Client: The target is a ryanodine receptor Ryr domain-containing protein: MENEIELIARVVHQANRVLQLHAGEENLSPKWDEAPEWQTESCIEGVQHALAGVTPITLHELWSDKKRADGWVYGEVKDEVKKTHPCLVPYLRLPESQKIKDLMFLEIVRAFRDHKNASKECWACSELDPKIAEDVANCFVCGRGLS

The starting nanobody, numbered sequentially, is: QVQLQESGGGLVQAGGSLRLSCAASGNKYNPLLMGWYRQAPGKERELVASIYTRGKTNYADSVKGRFTISRDNAKNTVYLQMNSLKPEDTAVYYCAALYVFGWSPKDYDPSEFDYWGQGTQVTVSS

Predicted complex (target, then binder):
Amino acid sequence: MENEIELIARVVHQANRVLQLHAGEENLSPKWDEAPEWQTESCIEGVQHALAGVTPITLHELWSDKKRADGWVYGEVKDEVKKTHPCLVPYLRLPESQKIKDLMFLEIVRAFRDHKNASKECWACSELDPKIAEDVANCFVCGRGLS
Amino acid sequence: QVQLQESGGGLVQAGGSLRLSCAASGNKYNPLLMGWYRQAPGKERELVASIYTRGKTNYADSVKGRFTISRDNAKNTVYLQMNSLKPEDTAVYYCAALYVFGWSPKDYDPSEFDYWGQGTQVTVSS
Repeated sequence: MENEIELIARVVHQANRVLQLHAGEENLSPKWDEAPEWQTESCIEGVQHALAGVTPITLHELWSDKKRADGWVYGEVKDEVKKTHPCLVPYLRLPESQKIKDLMFLEIVRAFRDHKNASKECWACSELDPKIAEDVANCFVCGRGLS
Repeated sequence: QVQLQESGGGLVQAGGSLRLSCAASGNKYNPLLMGWYRQAPGKERELVASIYTRGKTNYADSVKGRFTISRDNAKNTVYLQMNSLKPEDTAVYYCAALYVFGWSPKDYDPSEFDYWGQGTQVTVSS
């Protein structure tokens, strides 16, 4: 159970690095084995939250509530002295680059959960034409025997 | 609003023991990291111990083997068991908590705790 959650966390961390590289981000997250403890523990906790059904909208509202409680208000530029932050907007108004990271994270976690729960629900096996399946000994996606 | 309520400080003789508690309220989710800092008069605040939700711990070298941090996630409470206390352990002890909202780092420095308690005095007499 914990080993599986840690495996999922490693996968989503690596996927996020791919998005960062594609976007040309200057501050690329370290590889999992080189990442600081807070980052790996945060990622593992994030997987647990996602498995429990917590949504990115909920997490954003909690973050926003905390910022507002600490005196932060909306501002186009992040300013720690004036306590302004550009992300103090509803979740749907956040930049697509931030939302896509949340969606990718969630979809990866859901894929692991659904795979575990749906032992016979491989997408390739369910979509494969029976006539074609007669010539294929094993599914190329999951490895399950077809004939 | 998250509030941290400390308890368990006091006066104790050298070699004695104390147990500090800190309960976090105001958020239904557990803090990712809870910990204890201490500050003696005229000195900088220093980390004593910290513990993640999953139970991983960190200790200052000066307290290893004498102090034990633990947490009860059902109660959002962190504990610091302090044994073999020395006069140099005398300080105001502060509870701290860090919440992480989101699945990847965005706009915060995780070396800085989000919330702090008001502090509890620990005094170790010789």

Consultant: All structures and outcomes here are computational predictions, assessed at the binding interface rather than measured.

Client: The first round is Tyr52→Pro + Asp107→Gly. Tyr52 lies against target Glu37, Trp38 and Glu41, hydrogen-bonding to Trp38's backbone, while Asp107 hydrogen-bonds to target His85. What happens?

Consultant: The pair is predicted to diminish binding greatly. No reliable pose emerges, so new contacts are unknown. Losing an aromatic ring and both hydrogen-bonding side chains is a plausible cause. The starting design stays.

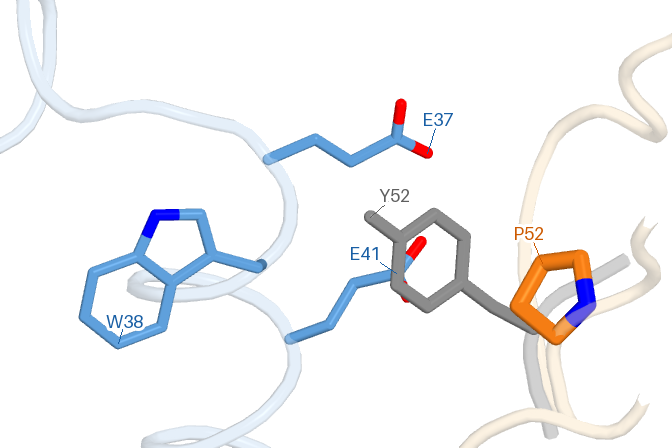
Tyr52→Pro, with the old side chain gray, the new one orange, and target Glu37, Trp38 and Glu41 blue. Only one of the repeated predictions is pictured each time, with dashes for its possible hydrogen bonds; the text goes by what most predictions agree on, which may be fewer bonds.

Client: What about Ser111→Gly + Tyr115→Glu? Ser111 has no consistent partner, and Tyr115 rests on target Lys66.

Consultant: This is predicted to boost binding and becomes the best design so far. Gly111 remains unengaged. Glu115 forms a salt bridge with Lys66, which may outweigh repulsion from nearby target Asp70, though binder Asp114 loses its own bridge to that lysine.

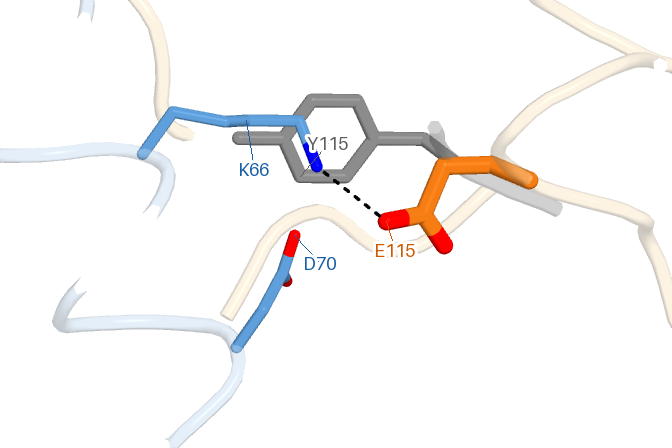
Tyr115→Glu beside target Lys66 and Asp70.

Client: Next is Lys106→Tyr + Glu115→Tyr. Lys106 grazes target Gln98, and Glu115 holds that salt bridge.

Consultant: Binding is predicted to diminish, so neither is kept. Tyr106 meets target His60 and Gln98, and Tyr115 hydrogen-bonds to target Asp70. These contacts may not repay the lost charge pairing.

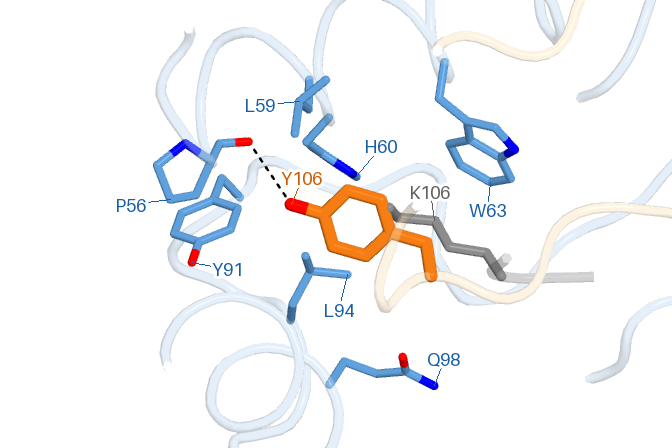
Lys106→Tyr near target His60, Trp63 and Gln98.

Client: And Tyr29→Gly + Leu32→Phe? Tyr29 contacts target His49 and Leu62; Leu32 sits against target Trp38, Glu41 and Ser42.

Consultant: They are predicted to diminish binding sharply and are dropped. Gly29 makes no lasting contact, while Phe32 trades Trp38 for target Glu45. Removing the ring at 29 probably leaves a nonpolar patch uncovered, although either replacement could contribute.

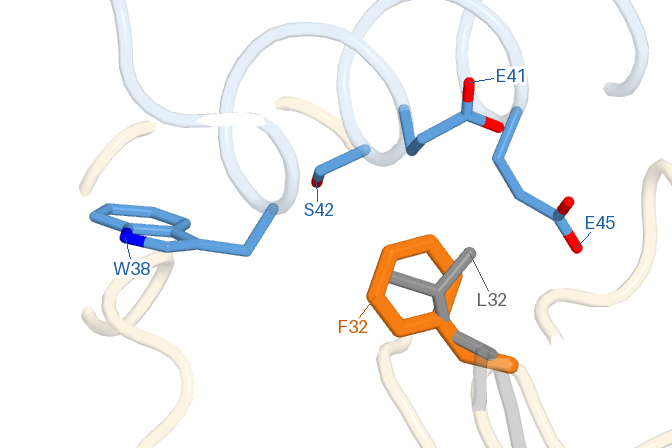
Leu32→Phe with target Trp38, Glu41, Ser42 and Glu45.

Client: How does Leu32→Lys + Tyr99→His fare? Leu32 has those same partners, and Tyr99 leans on target Lys66.

Consultant: Predicted binding is about unchanged, and the pair is not adopted. Lys32 only brushes target Glu45 and Gln48, and His99 disengages. The pose shifts, bringing binder Phe101 onto target Glu41 and Ser42, which perhaps compensates.

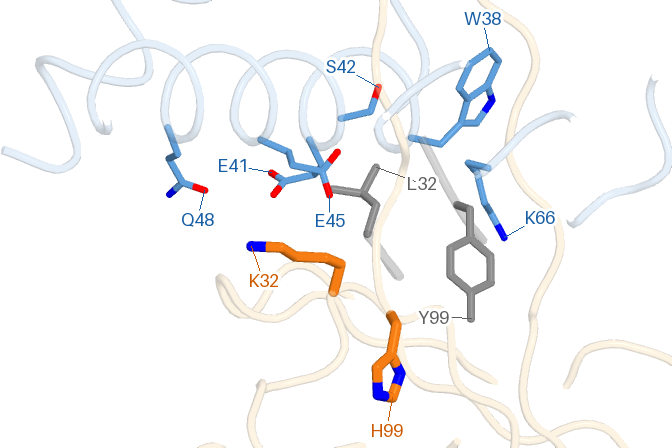
Leu32→Lys + Tyr99→His with target Glu45, Gln48 and Lys66.

Client: Consider Tyr29→Trp + Trp103→Tyr. Tyr29 touches target His49 and Leu62. Trp103 nestles among target Gly46, Ala50, Pro56, Leu59, Phe105 and Leu106, and hydrogen-bonds to target Asp102.

Consultant: Together they are predicted to boost binding, and both carry forward. Trp29 additionally reaches target Leu59. Tyr103 keeps the same neighbors but hydrogen-bonds to the backbone of target Val54 instead. Broader nonpolar coverage, the new hydrogen bond or both could explain the gain.

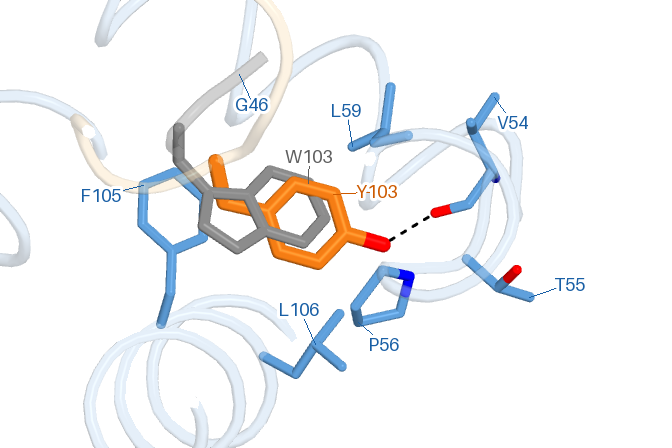
Trp103→Tyr among target Val54, Pro56, Leu59 and Phe105.

Client: What of Ser104→Ala + Tyr108→Arg? Ser104 skims target Asn16, Lys101 and Phe105; Tyr108 lies on target His85 and Cys87.

Consultant: The prediction hardly moves, so the best design so far stands. Ala104 settles against Phe105, while Arg108 hydrogen-bonds to target His60 and contacts target Trp63. The new contacts seem to balance the old.

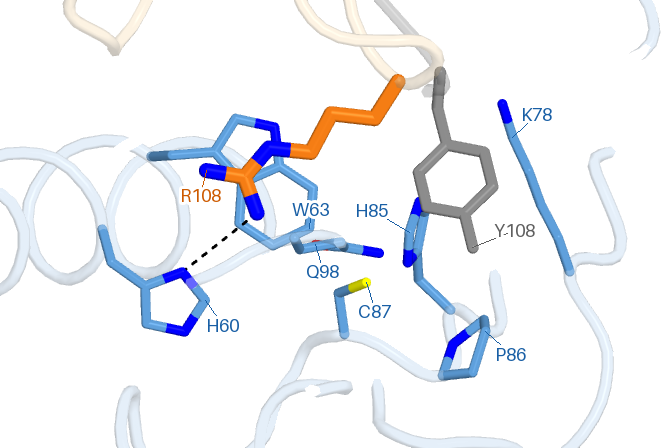
Tyr108→Arg near target His60, Trp63, His85 and Cys87.

Client: Then comes Phe101→Tyr + Glu115→Tyr. Phe101 covers target Leu62, Trp63 and Lys66, and Glu115 pairs with that lysine.

Consultant: This round is predicted to diminish binding and is set aside. Tyr101 retains the same partners, while Tyr115 merely rests on Lys66. The missing salt bridge is the likelier cause, but the added hydroxyl at 101 may also cost something.

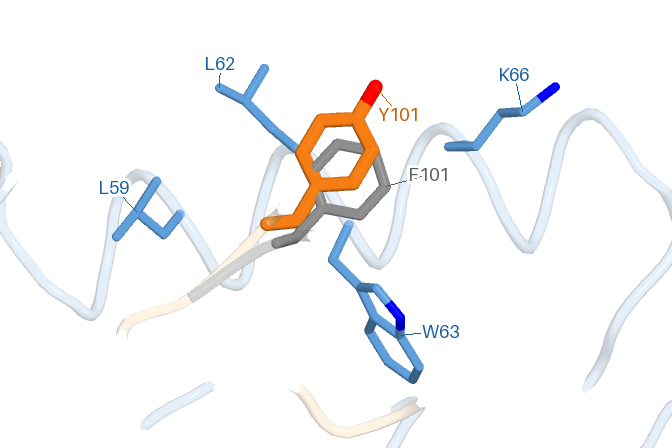
Phe101→Tyr beside target Leu62, Trp63 and Lys66.

Client: And Ser104→Asn + Lys106→Arg? Ser104 lightly touches target Asn16, Lys101 and Phe105, as Lys106 does target Gln98 and Asp102.

Consultant: A boost in binding is predicted, making this the best design so far. Asn104 just grazes target Trp63. Arg106 lies against target Trp63 and Cys87, salt-bridges target Asp102, and hydrogen-bonds through its backbone to target His85. Arginine's flat, charged tip plausibly suits this aromatic and acidic site, though the replacements are not separated. Binder Arg54 and Asp114 also gain bridges to target Glu6 and Lys66, respectively.

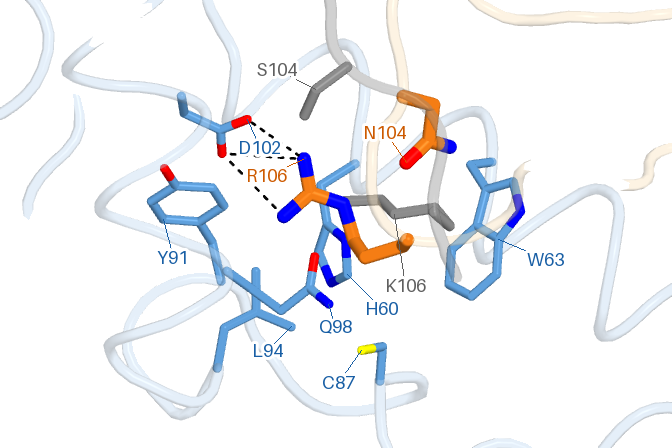
Ser104→Asn + Lys106→Arg with target Trp63, Cys87, Gln98 and Asp102.

Client: What follows from Tyr52→Trp + Lys56→Tyr? Tyr52 contacts target Glu41 and hydrogen-bonds to target Glu37 and the Trp38 backbone. Lys56 salt-bridges Glu37.

Consultant: Predicted binding diminishes greatly, and both are discarded. Trp52 touches Trp38 and Glu41, and Tyr56 touches Glu37 and Glu41, but the hydrogen bonds and salt bridge vanish. This acidic patch apparently needs polar partners more than extra ring surface.

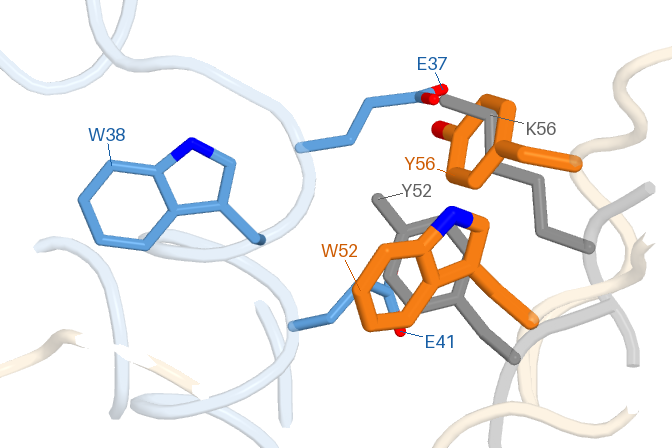
Tyr52→Trp + Lys56→Tyr beside target Glu37, Trp38 and Glu41.

Client: How about Arg106→His + Glu115→Leu? Arg106 engages target Trp63, His85, Cys87 and Asp102; Glu115 bridges to target Lys66.

Consultant: These are predicted to diminish binding steeply and go no further. His106 only brushes target Ser29 and Gln39, and Leu115 finds no stable partner. Giving up charge pairing at both positions probably explains much of the loss.

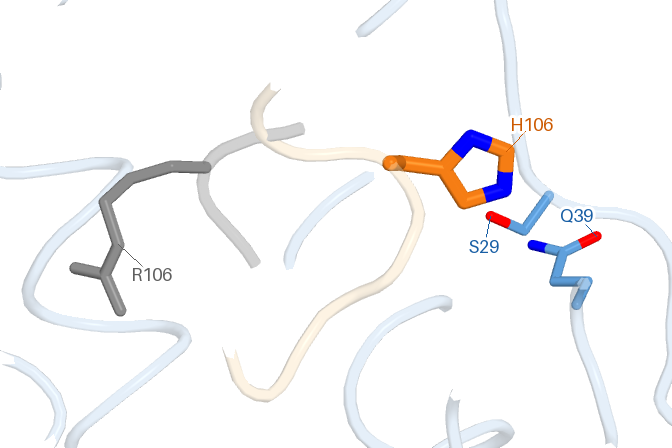
Arg106→His near target Ser29 and Gln39, with the old binder overlaid on the new pose.

Client: Take Gly102→Phe + Tyr108→Thr. Gly102 has faint contact with target Ser42, Gly46 and His49, and Tyr108 now with target Gln20, Trp38 and Gln39.

Consultant: Binding is predicted to diminish greatly, so neither stays. Phe102 reaches target Trp63, while Thr108 skims target Trp38 and Lys78. Binder Trp29, Tyr52 and Thr53 lose contacts, suggesting that bulk at 102 or a smaller residue at 108 disturbs the wider fit.

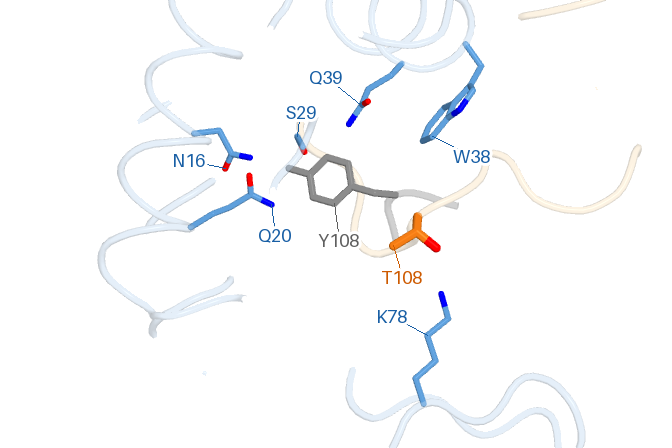
Tyr108→Thr near target Gln20, Trp38, Gln39 and Lys78.

Client: What does Leu32→His + Phe101→Asp do? Leu32 meets target Trp38, Glu41 and Ser42; Phe101 covers target Leu62, Trp63 and Lys66.

Consultant: It is predicted to diminish binding and is not retained. In a shifted pose, His32 contacts target Glu41 and Glu45. Asp101 hydrogen-bonds to Ser42 and, through its backbone, to Glu45, whose negative charge sits close by. Repulsion and lost aromatic packing may outweigh those bonds.

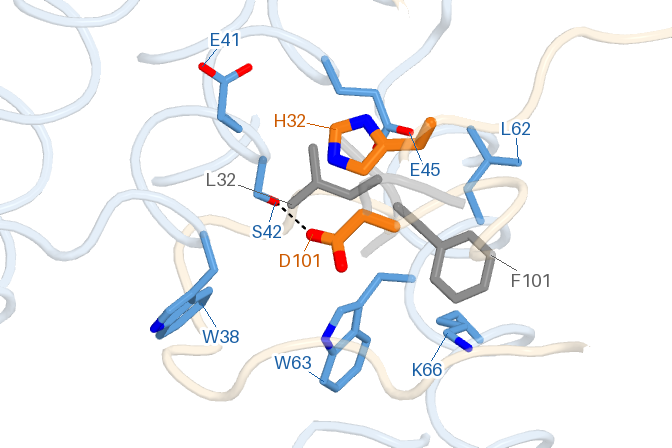
Leu32→His + Phe101→Asp with target Ser42, Glu45, Leu62 and Trp63.

Client: And Trp29→Tyr + Glu115→Tyr? Trp29 spans target His49, Leu59 and Leu62, while Glu115 pairs with target Lys66.

Consultant: Restoring these tyrosines is predicted to diminish binding, so the best design so far holds. Tyr29 exchanges Leu59 for target Val54, and Tyr115 scarcely reaches target Lys66 and Asp70. Each return to tyrosine at 115 so far accompanies a loss, which implicates the salt bridge without isolating it.

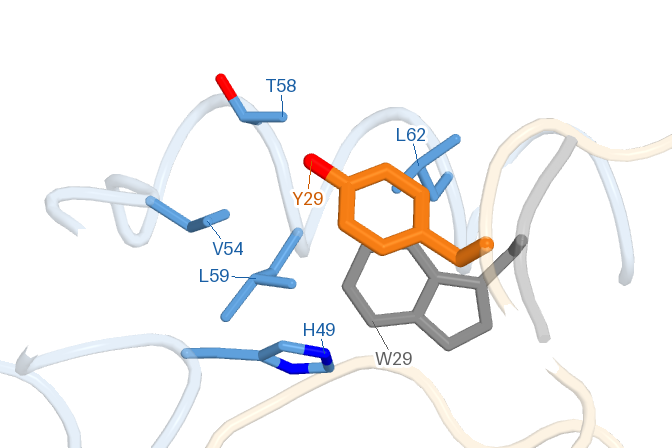
Trp29→Tyr among target His49, Val54, Leu59 and Leu62.

Client: What about Leu32→Met + Asp107→Ser? Leu32 still touches target Trp38, Glu41 and Ser42. Asp107 now rests on target Trp63 and salt-bridges target Lys67 and Lys78.

Consultant: The combination is predicted to diminish binding severely and is dropped. Met32 swaps Glu41 for target Glu45, Ser107 only grazes target Gln98, and binder Trp29 leaves target His49 and Leu59. Removing the negative partner for those lysines is a likely contributor.

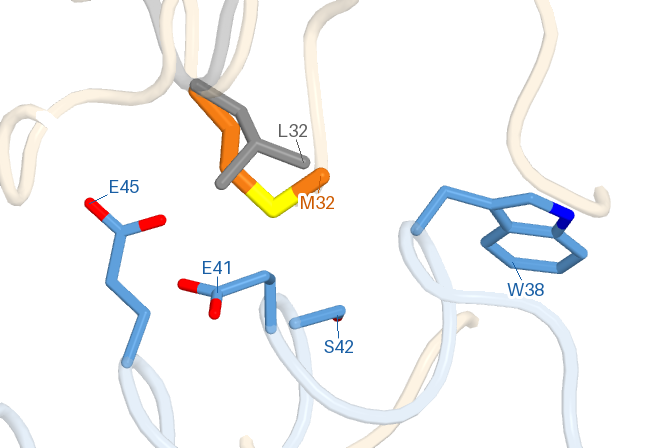
Leu32→Met beside target Trp38, Glu41, Ser42 and Glu45.

Client: Which design is best overall?

Consultant: The one carrying Tyr29→Trp + Trp103→Tyr + Ser104→Asn + Lys106→Arg + Ser111→Gly + Tyr115→Glu. Its interface is confidently modelled, and together these replacements are predicted to boost binding greatly over the start. Its sequence is: QVQLQESGGGLVQAGGSLRLSCAASGNKWNPLLMGWYRQAPGKERELVASIYTRGKTNYADSVKGRFTISRDNAKNTVYLQMNSLKPEDTAVYYCAALYVFGYNPRDYDPGEFDEWGQGTQVTVSS

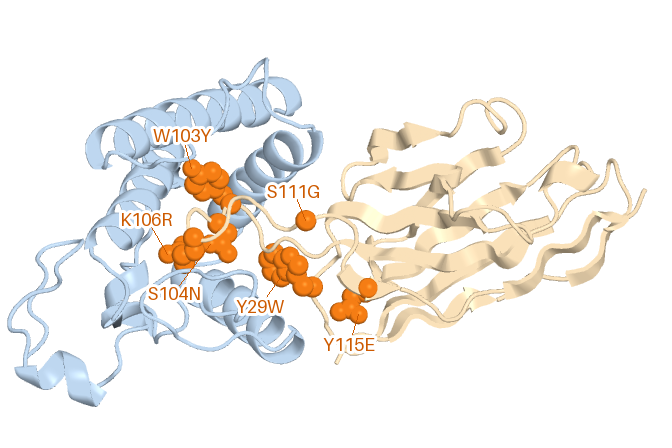
The final complex, with the target pale blue, the binder pale orange, and side chains that differ from the start as orange spheres.

Client: So what does this target want from a binder?

Consultant: The predictions favor aromatic packing supported by matched charges, although paired replacements leave individual contributions uncertain. Binder Trp29 and Phe101 cover the target surface around Leu59, Leu62 and Trp63, while binder Tyr103 ends up resting on just target Phe105. The target's acidic Glu37, Glu41 and Glu45 suit hydrogen-bond donors at binder positions 52, 53 and 58, and positive side chains at 54 and 56. Arginine is favored at binder 106, facing target Asp102. Acidic side chains fit at 107, facing target Lys67 and Lys78, and at 114 and 115, facing target Lys66.

The predictions argue against stripping the rings from binder 29 or 101, replacing Tyr52, or removing the charges at 56, 106, 107 or 115. Enlarging binder Gly102 looks risky, and no round replacing binder Leu32 improves predicted binding.